# Refining a minibinder against a CoA binding domain protein

The surface that this binder covered, on a CoA binding domain protein from Bacillota, was a patchwork of loops and short stretches of helix, mixing charged, polar and nonpolar side chains. The binder was a helical miniprotein of 85 residues. All structures and binding effects described here came from computation, and none was measured.

Target sequence: MFANDILKNNQTFAVIGVSPDPEKYSYRIFKRLLENGYQTYGISPRYENIDGIPIYPDLSSVPAKIEVAVFVVNPKIGATYVTQCQEAGVQYLWMQPGTYDDALIDTLSQSQIPYVLDCILQRCPEK

Starting binder: SSEEREVLELLRKLARSFGFRELAEYIEEAIRRGVSVREVINVFRKYVKRPGDYLIDLLKLLRRIGRARPREAIREIEEFRRRLT

Folding the sequences together gives this model.
């Protein structure tokens, strides 16, 4: 239930790895968080805009204090974002299916940022 | 067959992607023991049978590949894994 507490008690989310492709889980997650009323910022080095919504190249460029960082990138790429999350003062890391391996989990444990291995699409219903 | 072994390897990787460590270990052993693709798919489906909404896509995949030839199953699993990230 820790995952449900994160969603209940936080409002500002970053989605790391957003894509404009509606078949990608990162797009579905981005839209689902927006539909559920969360203040949601997309992070990608590849896109500036998705569906008219500004997308940011890194966490430091987001014009808000991010509480929860949702990872939707492979573990190699995700590892490069952990330091950004620490520097931005992110309070929770949310790791989607396919985003972690044993090495990354070790890194997350050492980071001292609380994390969950769960799925936004499971916890946030369609509206 | 080599295609059937490849299906099992992809299923193991898929289980690891979802954090199903015990299932992934089962599949690794199933490969060594020569367990059929059909039986492994049945075990996988039972493992995820109490899902929330996000596992519905996974269950749909497992049903499709259970009806498919190994080469088709390989393509389906690879495409599904690409959509995860």
């Amino acid at each position: 239930m820790f995952a449900n507490d994160i969603l209940k008690n936080n409002q500002t989310f970053a989605v790391i790895g957003v894509s404009p492709d509606p078949e990608k889980y990162s797009y579905r997650i981005f839209k689902r968080l927006l539909e559920n009323g969360y203040q949601t910022y997309g992070i990608s080095p590849r896109y500036e805009n998705i569906d008219g919504i500004p997308i940011y190249p890194d966490l430091s460029s987001v014009p808000a204090k991010i509480e929860v960082a949702v990872f939707v990138v492979n573990p190699k790429i995700g590892a490069t974002y952990v330091t950004q999350c620490q520097e931005a003062g992110v309070q929770y890391l949310w790791m989607q299916p396919g985003t972690y391996d044993d090495a990354l989990i070790d890194t997350l444990s050492q980071s001292q940022i609380p994390y969950v291995l769960d799925c936004i699409l499971q916890r946030c219903p369609e509206k | 067959s080599s295609e059937e072994r490849e299906v099992l390897e992809l299923l193991r990787k898929l289980a690891r992607s979802f954090g199903f460590r015990e299932l992934a270990e089962y599949i690794e052993e199933a490969i060594r023991r020569g367990v059929s693709v059909r039986e492994v798919i049945n075990v996988f489906r039972k493992y995820v049978k109490r899902p929330g909404d996000y596992l519905i896509d996974l269950l749909k995949l497992l049903r499709r590949i259970g009806r498919a030839r190994p080469r088709e199953a390989i393509r389906e699993i690879e495409e599904f894994r690409r959509r995860l990230t």

In the starting model, the end of the binder's helix 1 met the target loop running from Pro97 to Tyr100. The binder loop before helix 4 lay against the target's Cys119, Leu121 and Gln122, while helices 4 and 5 approached the target's Glu23 to Arg28. Each trial mutated the baseline, meaning the best design so far, and was compared with it.

## The binder loop beside the target's Gln122

In trial 1, the D53P variant was predicted to bind the target more tightly than the starting design. The binder's Asp53 had made a backbone hydrogen bond to the target's Gln122, whereas proline rested against that residue. A nonpolar ring may have suited this spot better than a carboxylate, which is costly to strip of water. D53P entered the baseline.

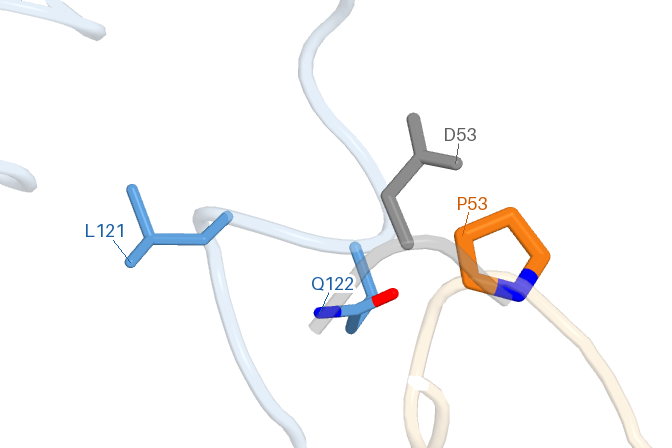
D53P beside the target's Leu121 and Gln122, with the old side chain gray, the new one orange and target residues blue, as in all close-ups. These views use one predicted model apiece and draw its polar contacts as dashes; the description keeps to bonds found in a majority of the models.

The P53W/R82E form, in trial 2, gripped the target more tightly in the model. The binder's new Trp53 only grazed the target's Gln122. On helix 5, Glu82 kept the backbone hydrogen bond to the target's Lys24 but removed the positive charge that Arg82 had held near that lysine. The binder's Glu79 also no longer sat close to the target's Glu23. Less repulsion was a plausible cause, though neither mutation was tested alone. Both were carried forward.

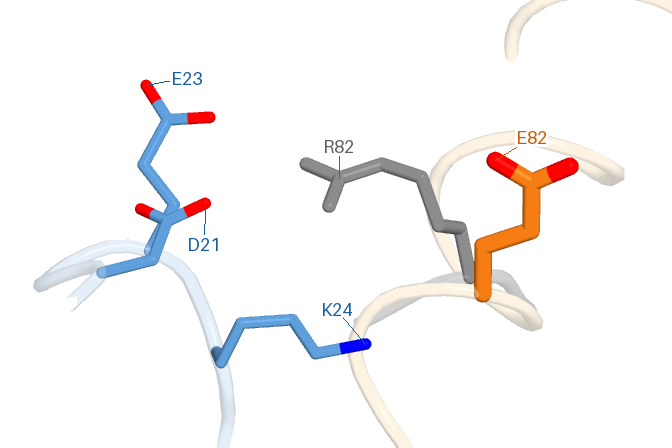
R82E with the target's Asp21, Glu23 and Lys24.

## Helix 1, the loop and helix 5

The predicted verdict on S17G/W53F/Y54P, trial 3, was greatly reduced binding. Like serine, the binder's Gly17 made backbone hydrogen bonds to the target's Gly98 and Tyr100, and loop positions 53 and 54 still only brushed the target's Gln122. The binder's Leu55 gained packing on Gln122, and its Thr85 lost a backbone hydrogen bond to the target's Lys24. These shifts did little to explain so large a drop, and the baseline stood.

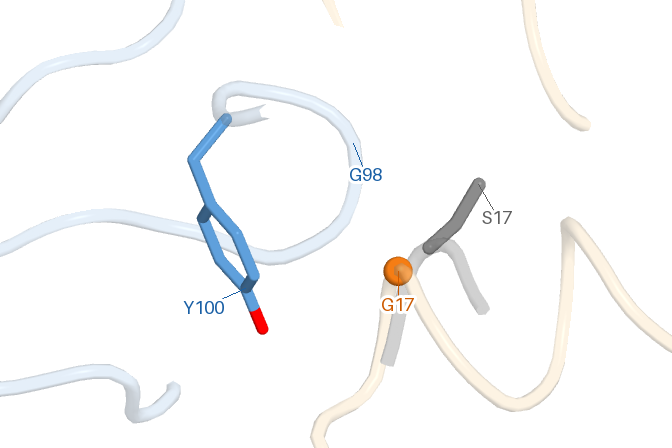
S17G with the target's Gly98 and Tyr100.

As a variant of the baseline, F18L/Y54R/D57Q in trial 4 was expected to be a far weaker binder. The model could not place it reliably, leaving only the old contacts as clues. The binder's Phe18 had lain against the target's Pro97, and its Tyr54 had skimmed Gln122. On helix 4, Asp57 had formed a hydrogen bond to the target's Tyr25 and a salt bridge with Arg28. Leucine lacks a flat ring and glutamine lacks a charge, so either could have contributed.

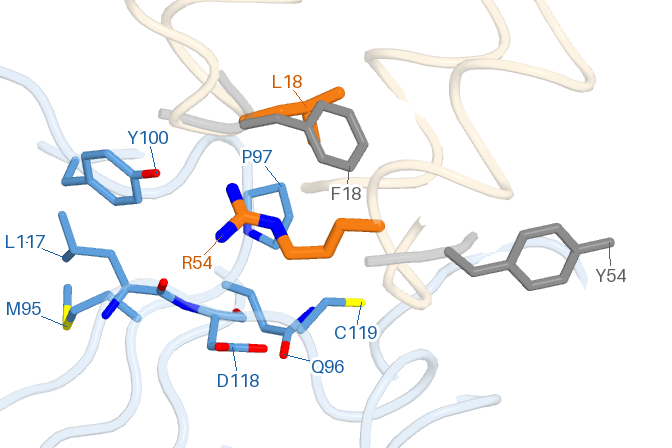
Y54R and F18L laid onto the earlier design's pose, with target residues including Pro97, Tyr100 and Cys119.

In trial 5, R21T/Y54L/R83E was predicted to bind less tightly than the baseline. Binder position 21 had no lasting target contact before or after, and Leu54 was as marginal as tyrosine had been. The binder's Arg83 had packed against the target's Glu23. Glu83 kept the backbone hydrogen bond to the target's Tyr25 and packed against it, but brought a negative charge close to Glu23. That repulsion may have contributed, and the variant was dropped.

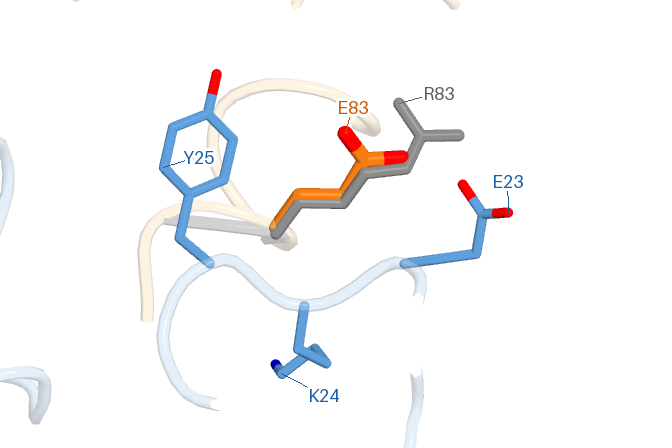
R83E with the target's Glu23, Lys24 and Tyr25.

The P51L/W53F/K60N form of trial 6 had a tighter modelled grip on the target. Binder positions 51 and 60, in helices 3 and 4, made no steady contact with either side chain. Phe53, however, settled against the target's Gln122, which tryptophan had only grazed. The binder's Leu55 gained packing on the target's Cys119, and Asp57 on Tyr25, although Thr85 lost its backbone hydrogen bond to Lys24. The loop appeared to fit more closely, but no single mutation could be credited. All three joined the baseline.

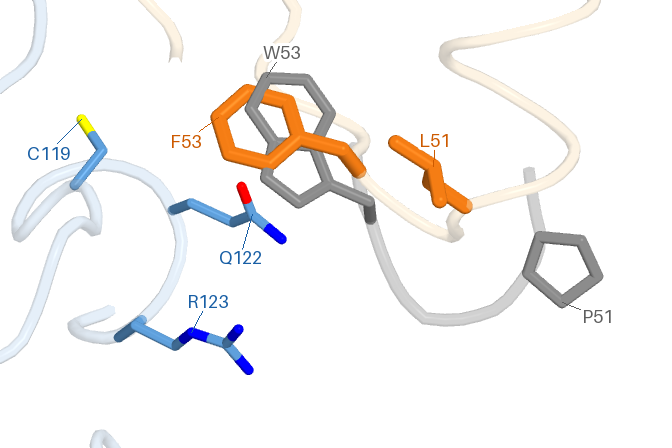
W53F and P51L with the target's Cys119, Gln122 and Arg123.

For K13M/S17G, trial 7, the computed verdict was sharply reduced binding. Binder position 13, in helix 1, stayed off the target. Gly17 kept the backbone hydrogen bond to the target's Tyr100 but lost the one to Gly98, and the binder's Leu55 left the target's Cys119. Glycine allows more backbone freedom than serine and may have loosened this helix end.

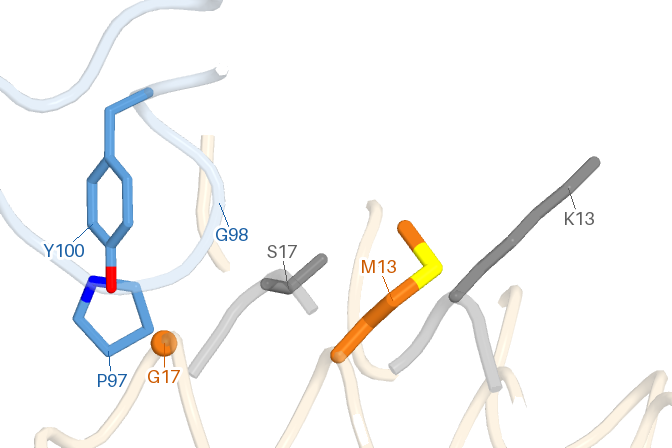
S17G and K13M with the target's Pro97, Gly98 and Tyr100.

Trial 8's F53Y/E82R/L84N was predicted to be a much weaker binder, and no dependable complex emerged. It added a hydroxyl to the ring that met the target's Gln122 and restored the positive charge near the target's Lys24. It also put a polar amide in place of the binder's Leu84, which had nestled against the target's Tyr25 and Pro97. Any of these could have been costly.

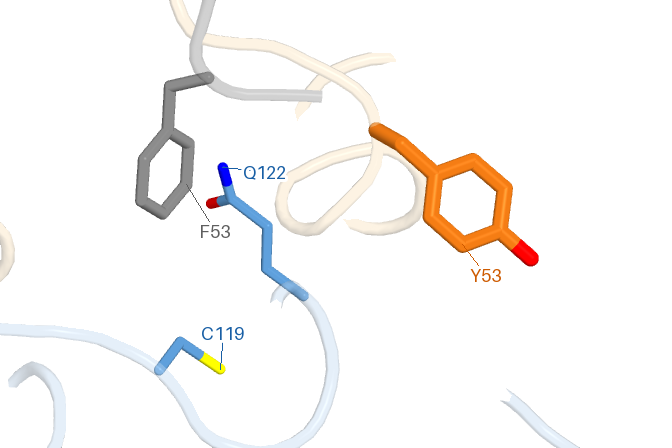
F53Y laid onto the earlier design's pose, with the target's Cys119 and Gln122.

## Helices 2 and 3

In trial 9, E25R/R45E bound about as tightly as the baseline in the prediction. Neither charge reversal, on binder helices 2 and 3 respectively, involved a steady target contact. The binder's Arg83 lost its packing on the target's Tyr25 at no evident cost. The pair was not adopted.

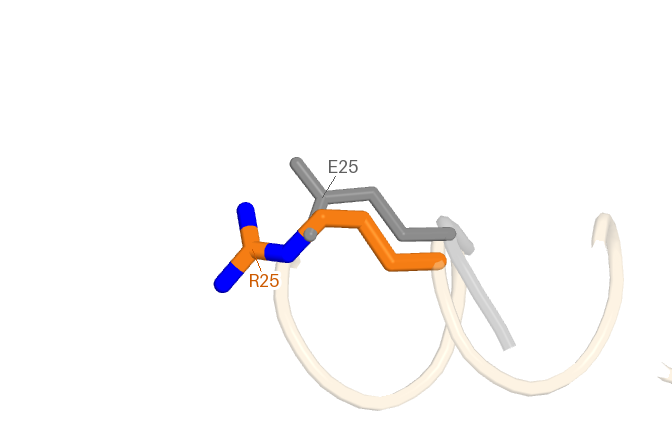
E25R, with no target residue near enough to be drawn.

The R45E form, in trial 10, was computed to grip the target about as tightly as the baseline. Neither arginine nor glutamate engaged the target from this position, which probably explained why the charge mattered so little. Arg45 stayed.

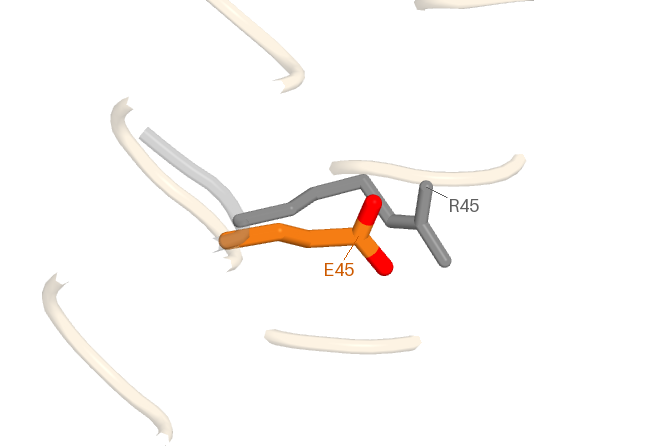
R45E, with no target residue within drawing range.

## Helix 1 and the target's Pro97 to Tyr100 loop

The predicted verdict on K13M/A68M, trial 11, was essentially unchanged binding, and neither mutation was kept. Helix position 13 and loop position 68 of the binder lacked steady target contacts before and after. Since K13M was tolerated here, S17G became the likelier cause of the loss in trial 7.

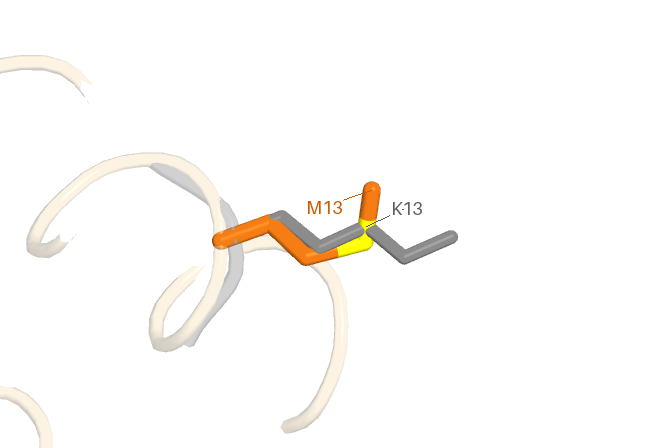
K13M, with no target residue close enough to appear.

As a variant of the baseline, S17G/Y54P in trial 12 was modelled as a far weaker binder. The binder's Gly17 again held the target's Tyr100 but lost the backbone hydrogen bond to Gly98. Pro54, like tyrosine, had only slight contact with the target's Gln122. The binder's Leu55 and Asp57 lost their packing on the target's Cys119 and Tyr25 respectively, suggesting a disturbance that spread across the interface.

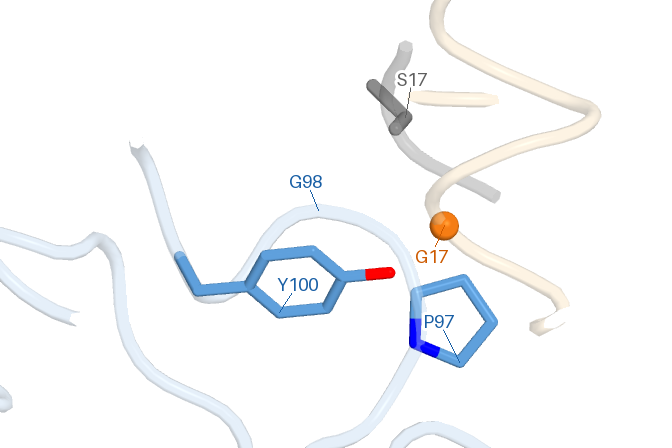
S17G with the target's Pro97, Gly98 and Tyr100.

In trial 13, K13M/S17G/Y54P was predicted to bind much less tightly than the baseline. Binder position 13 remained out of contact and position 54 remained marginal, but Gly17 now made neither hydrogen bond and merely brushed the target's Gly98 and Tyr100. Every variant carrying S17G had fared badly, although it was never tested alone and the bonds had survived in trial 3. Lost hydrogen bonds were therefore probably only part of the explanation.

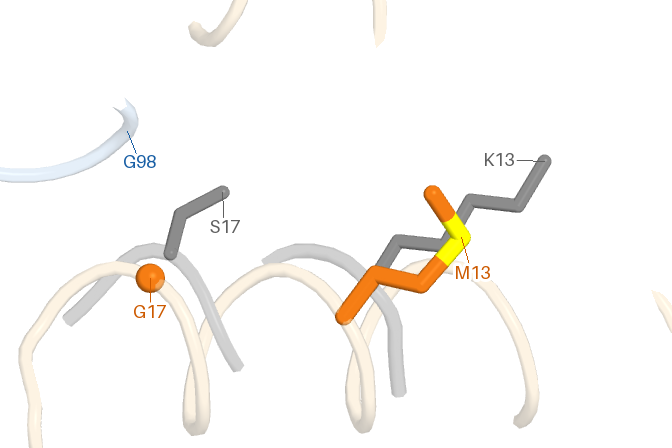
S17G and K13M with the target's Gly98.

The S17P form of trial 14 had a far looser predicted grip, with no trustworthy placement on the target. This single mutation isolated the binder's Ser17, whose backbone had bonded to the target's Gly98 and Tyr100. Proline has no amide hydrogen and restricts backbone angles. Together with the glycine variants, it suggested that this helix end needed a particular backbone shape, which serine supported.

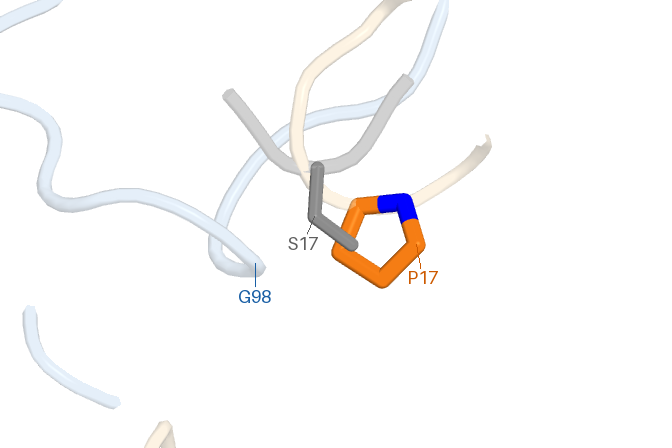
S17P with the target's Gly98.

For R16Q/F18Y/E82L, trial 15, the computed verdict was greatly reduced binding, and the binder's position was left uncertain. Its Arg16 had only skimmed the target's Tyr100, while Phe18 had packed against Pro97 and Glu82 had made a backbone hydrogen bond to Lys24. An added hydroxyl beside the nonpolar proline, or the loss of an acid near the lysine, might have hurt, but the effects could not be separated.

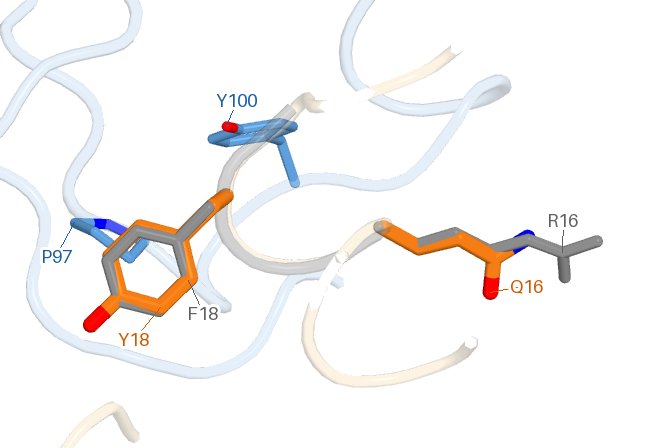
F18Y and R16Q laid onto the earlier design's pose, with the target's Pro97 and Tyr100.

## The surface from the target's Tyr25 to Gln122

Trial 16's R16E/L55R/R83Y was expected to be a much weaker binder and yielded no reliable bound structure. The binder's Leu55 had sat against the target's Tyr25, Cys119 and Leu121, a largely nonpolar patch likely to be a poor home for arginine. The variant also replaced Arg83, which had packed against the target's Glu23 and Tyr25, and reversed the charge at position 16 near the target's Tyr100, so the cause remained open.

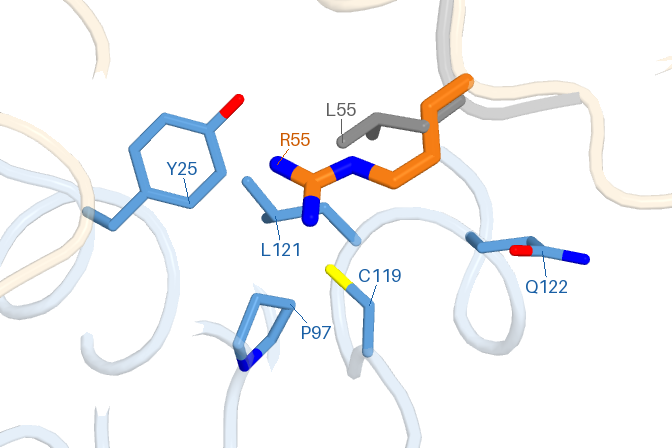
L55R laid onto the earlier design's pose, with the target's Tyr25, Pro97, Cys119, Leu121 and Gln122.

In trial 17, D57I/R83L was predicted to bind far less tightly than the baseline, and the model settled on no clear arrangement. Isoleucine could reproduce neither the hydrogen bond from the binder's Asp57 to the target's Tyr25 nor its salt bridge with Arg28. Leucine at binder position 83 removed a positive charge beside the target's Glu23. Together they probably left charged target residues poorly partnered.

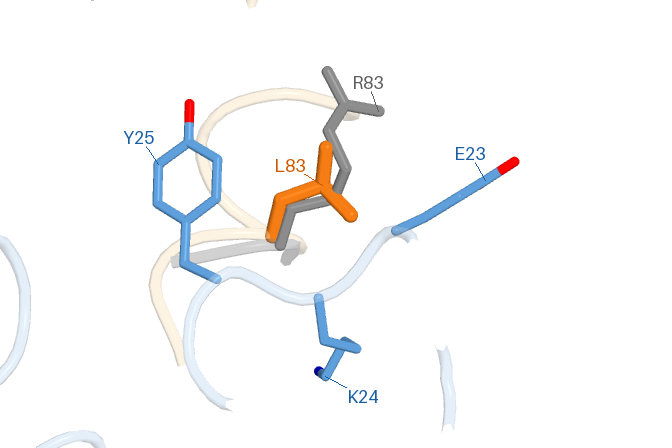
R83L with the target's Glu23, Lys24 and Tyr25.

The L55F form, in trial 18, gripped the target less tightly in the model. The binder's Phe55 still packed against the target's Tyr25 and Leu121 but lost Cys119, and new packing between the binder's Phe80 and the target's Tyr25 did not make up the difference. Both side chains are hydrophobic, so shape probably mattered, with branched leucine fitting better than a broad ring. Leu55 stayed.

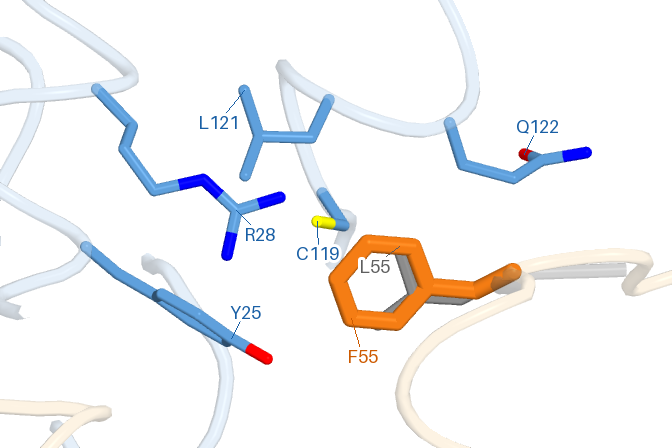
L55F with the target's Tyr25, Arg28, Cys119, Leu121 and Gln122.

The predicted verdict on S17E/G52L/F53M, trial 19, was sharply reduced binding, with no credible placement. Glutamate replaced the binder's Ser17, already a sensitive position beside the target's Gly98 and Tyr100. In the loop, leucine added bulk where Gly52 had grazed the target's Gln122, and flexible methionine replaced the ring that had rested on it. No one mutation could be blamed.

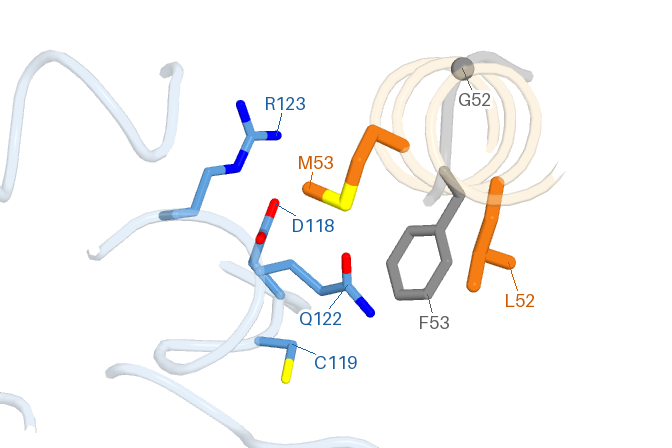
F53M and G52L with the target's Asp118, Cys119, Gln122 and Arg123.

## The interface as a whole

The best design was the one from trial 6, which differed from the start by P51L/D53F/K60N/R82E. It was predicted to bind far better than the starting design, and its interface was modelled with confidence.

Final binder: SSEEREVLELLRKLARSFGFRELAEYIEEAIRRGVSVREVINVFRKYVKRLGFYLIDLLNLLRRIGRARPREAIREIEEFRERLT

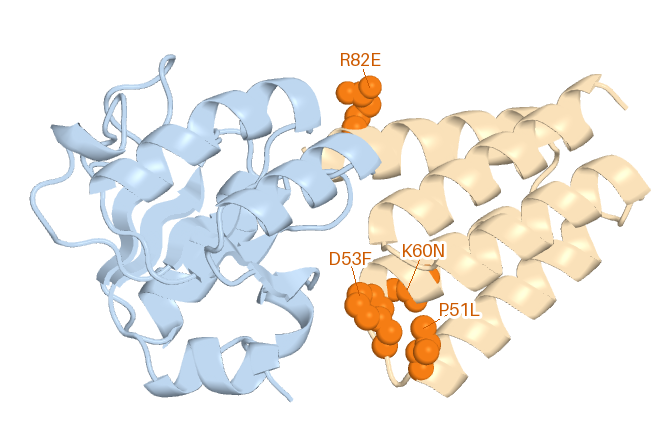
The whole final complex, with the target pale blue, the binder pale orange and the side chains that differ from the start as orange spheres.

At the end of helix 1, the predictions favored Ser17, whose backbone bonded to the target's Gly98 and Tyr100, with Gly19 also bonding to Tyr100. They favored nonpolar packing at the binder's Phe53 against the target's Gln122, and at Leu55 against Tyr25, Cys119 and Leu121. The best design also kept Phe18 on the target's Pro97, Leu84 on Tyr25 and Pro97, and Thr85 on Val72, Val73 and Gly98, although their individual worth was not established.

Along the charged edge, the predictions favored complementary side chains: the binder's Asp57 by the target's Arg28 and Tyr25, Glu82 near Lys24, and Arg83 against Glu23. That evidence came from combined mutations, while the changes tried at binder positions 13, 25, 45 and 68 made little difference on their own or in pairs among themselves. The clearest things to avoid were proline at position 17 and phenylalanine at 55. Glycine at 17, charge in the nonpolar patch and like charges facing across the interface also accompanied weaker predicted binding.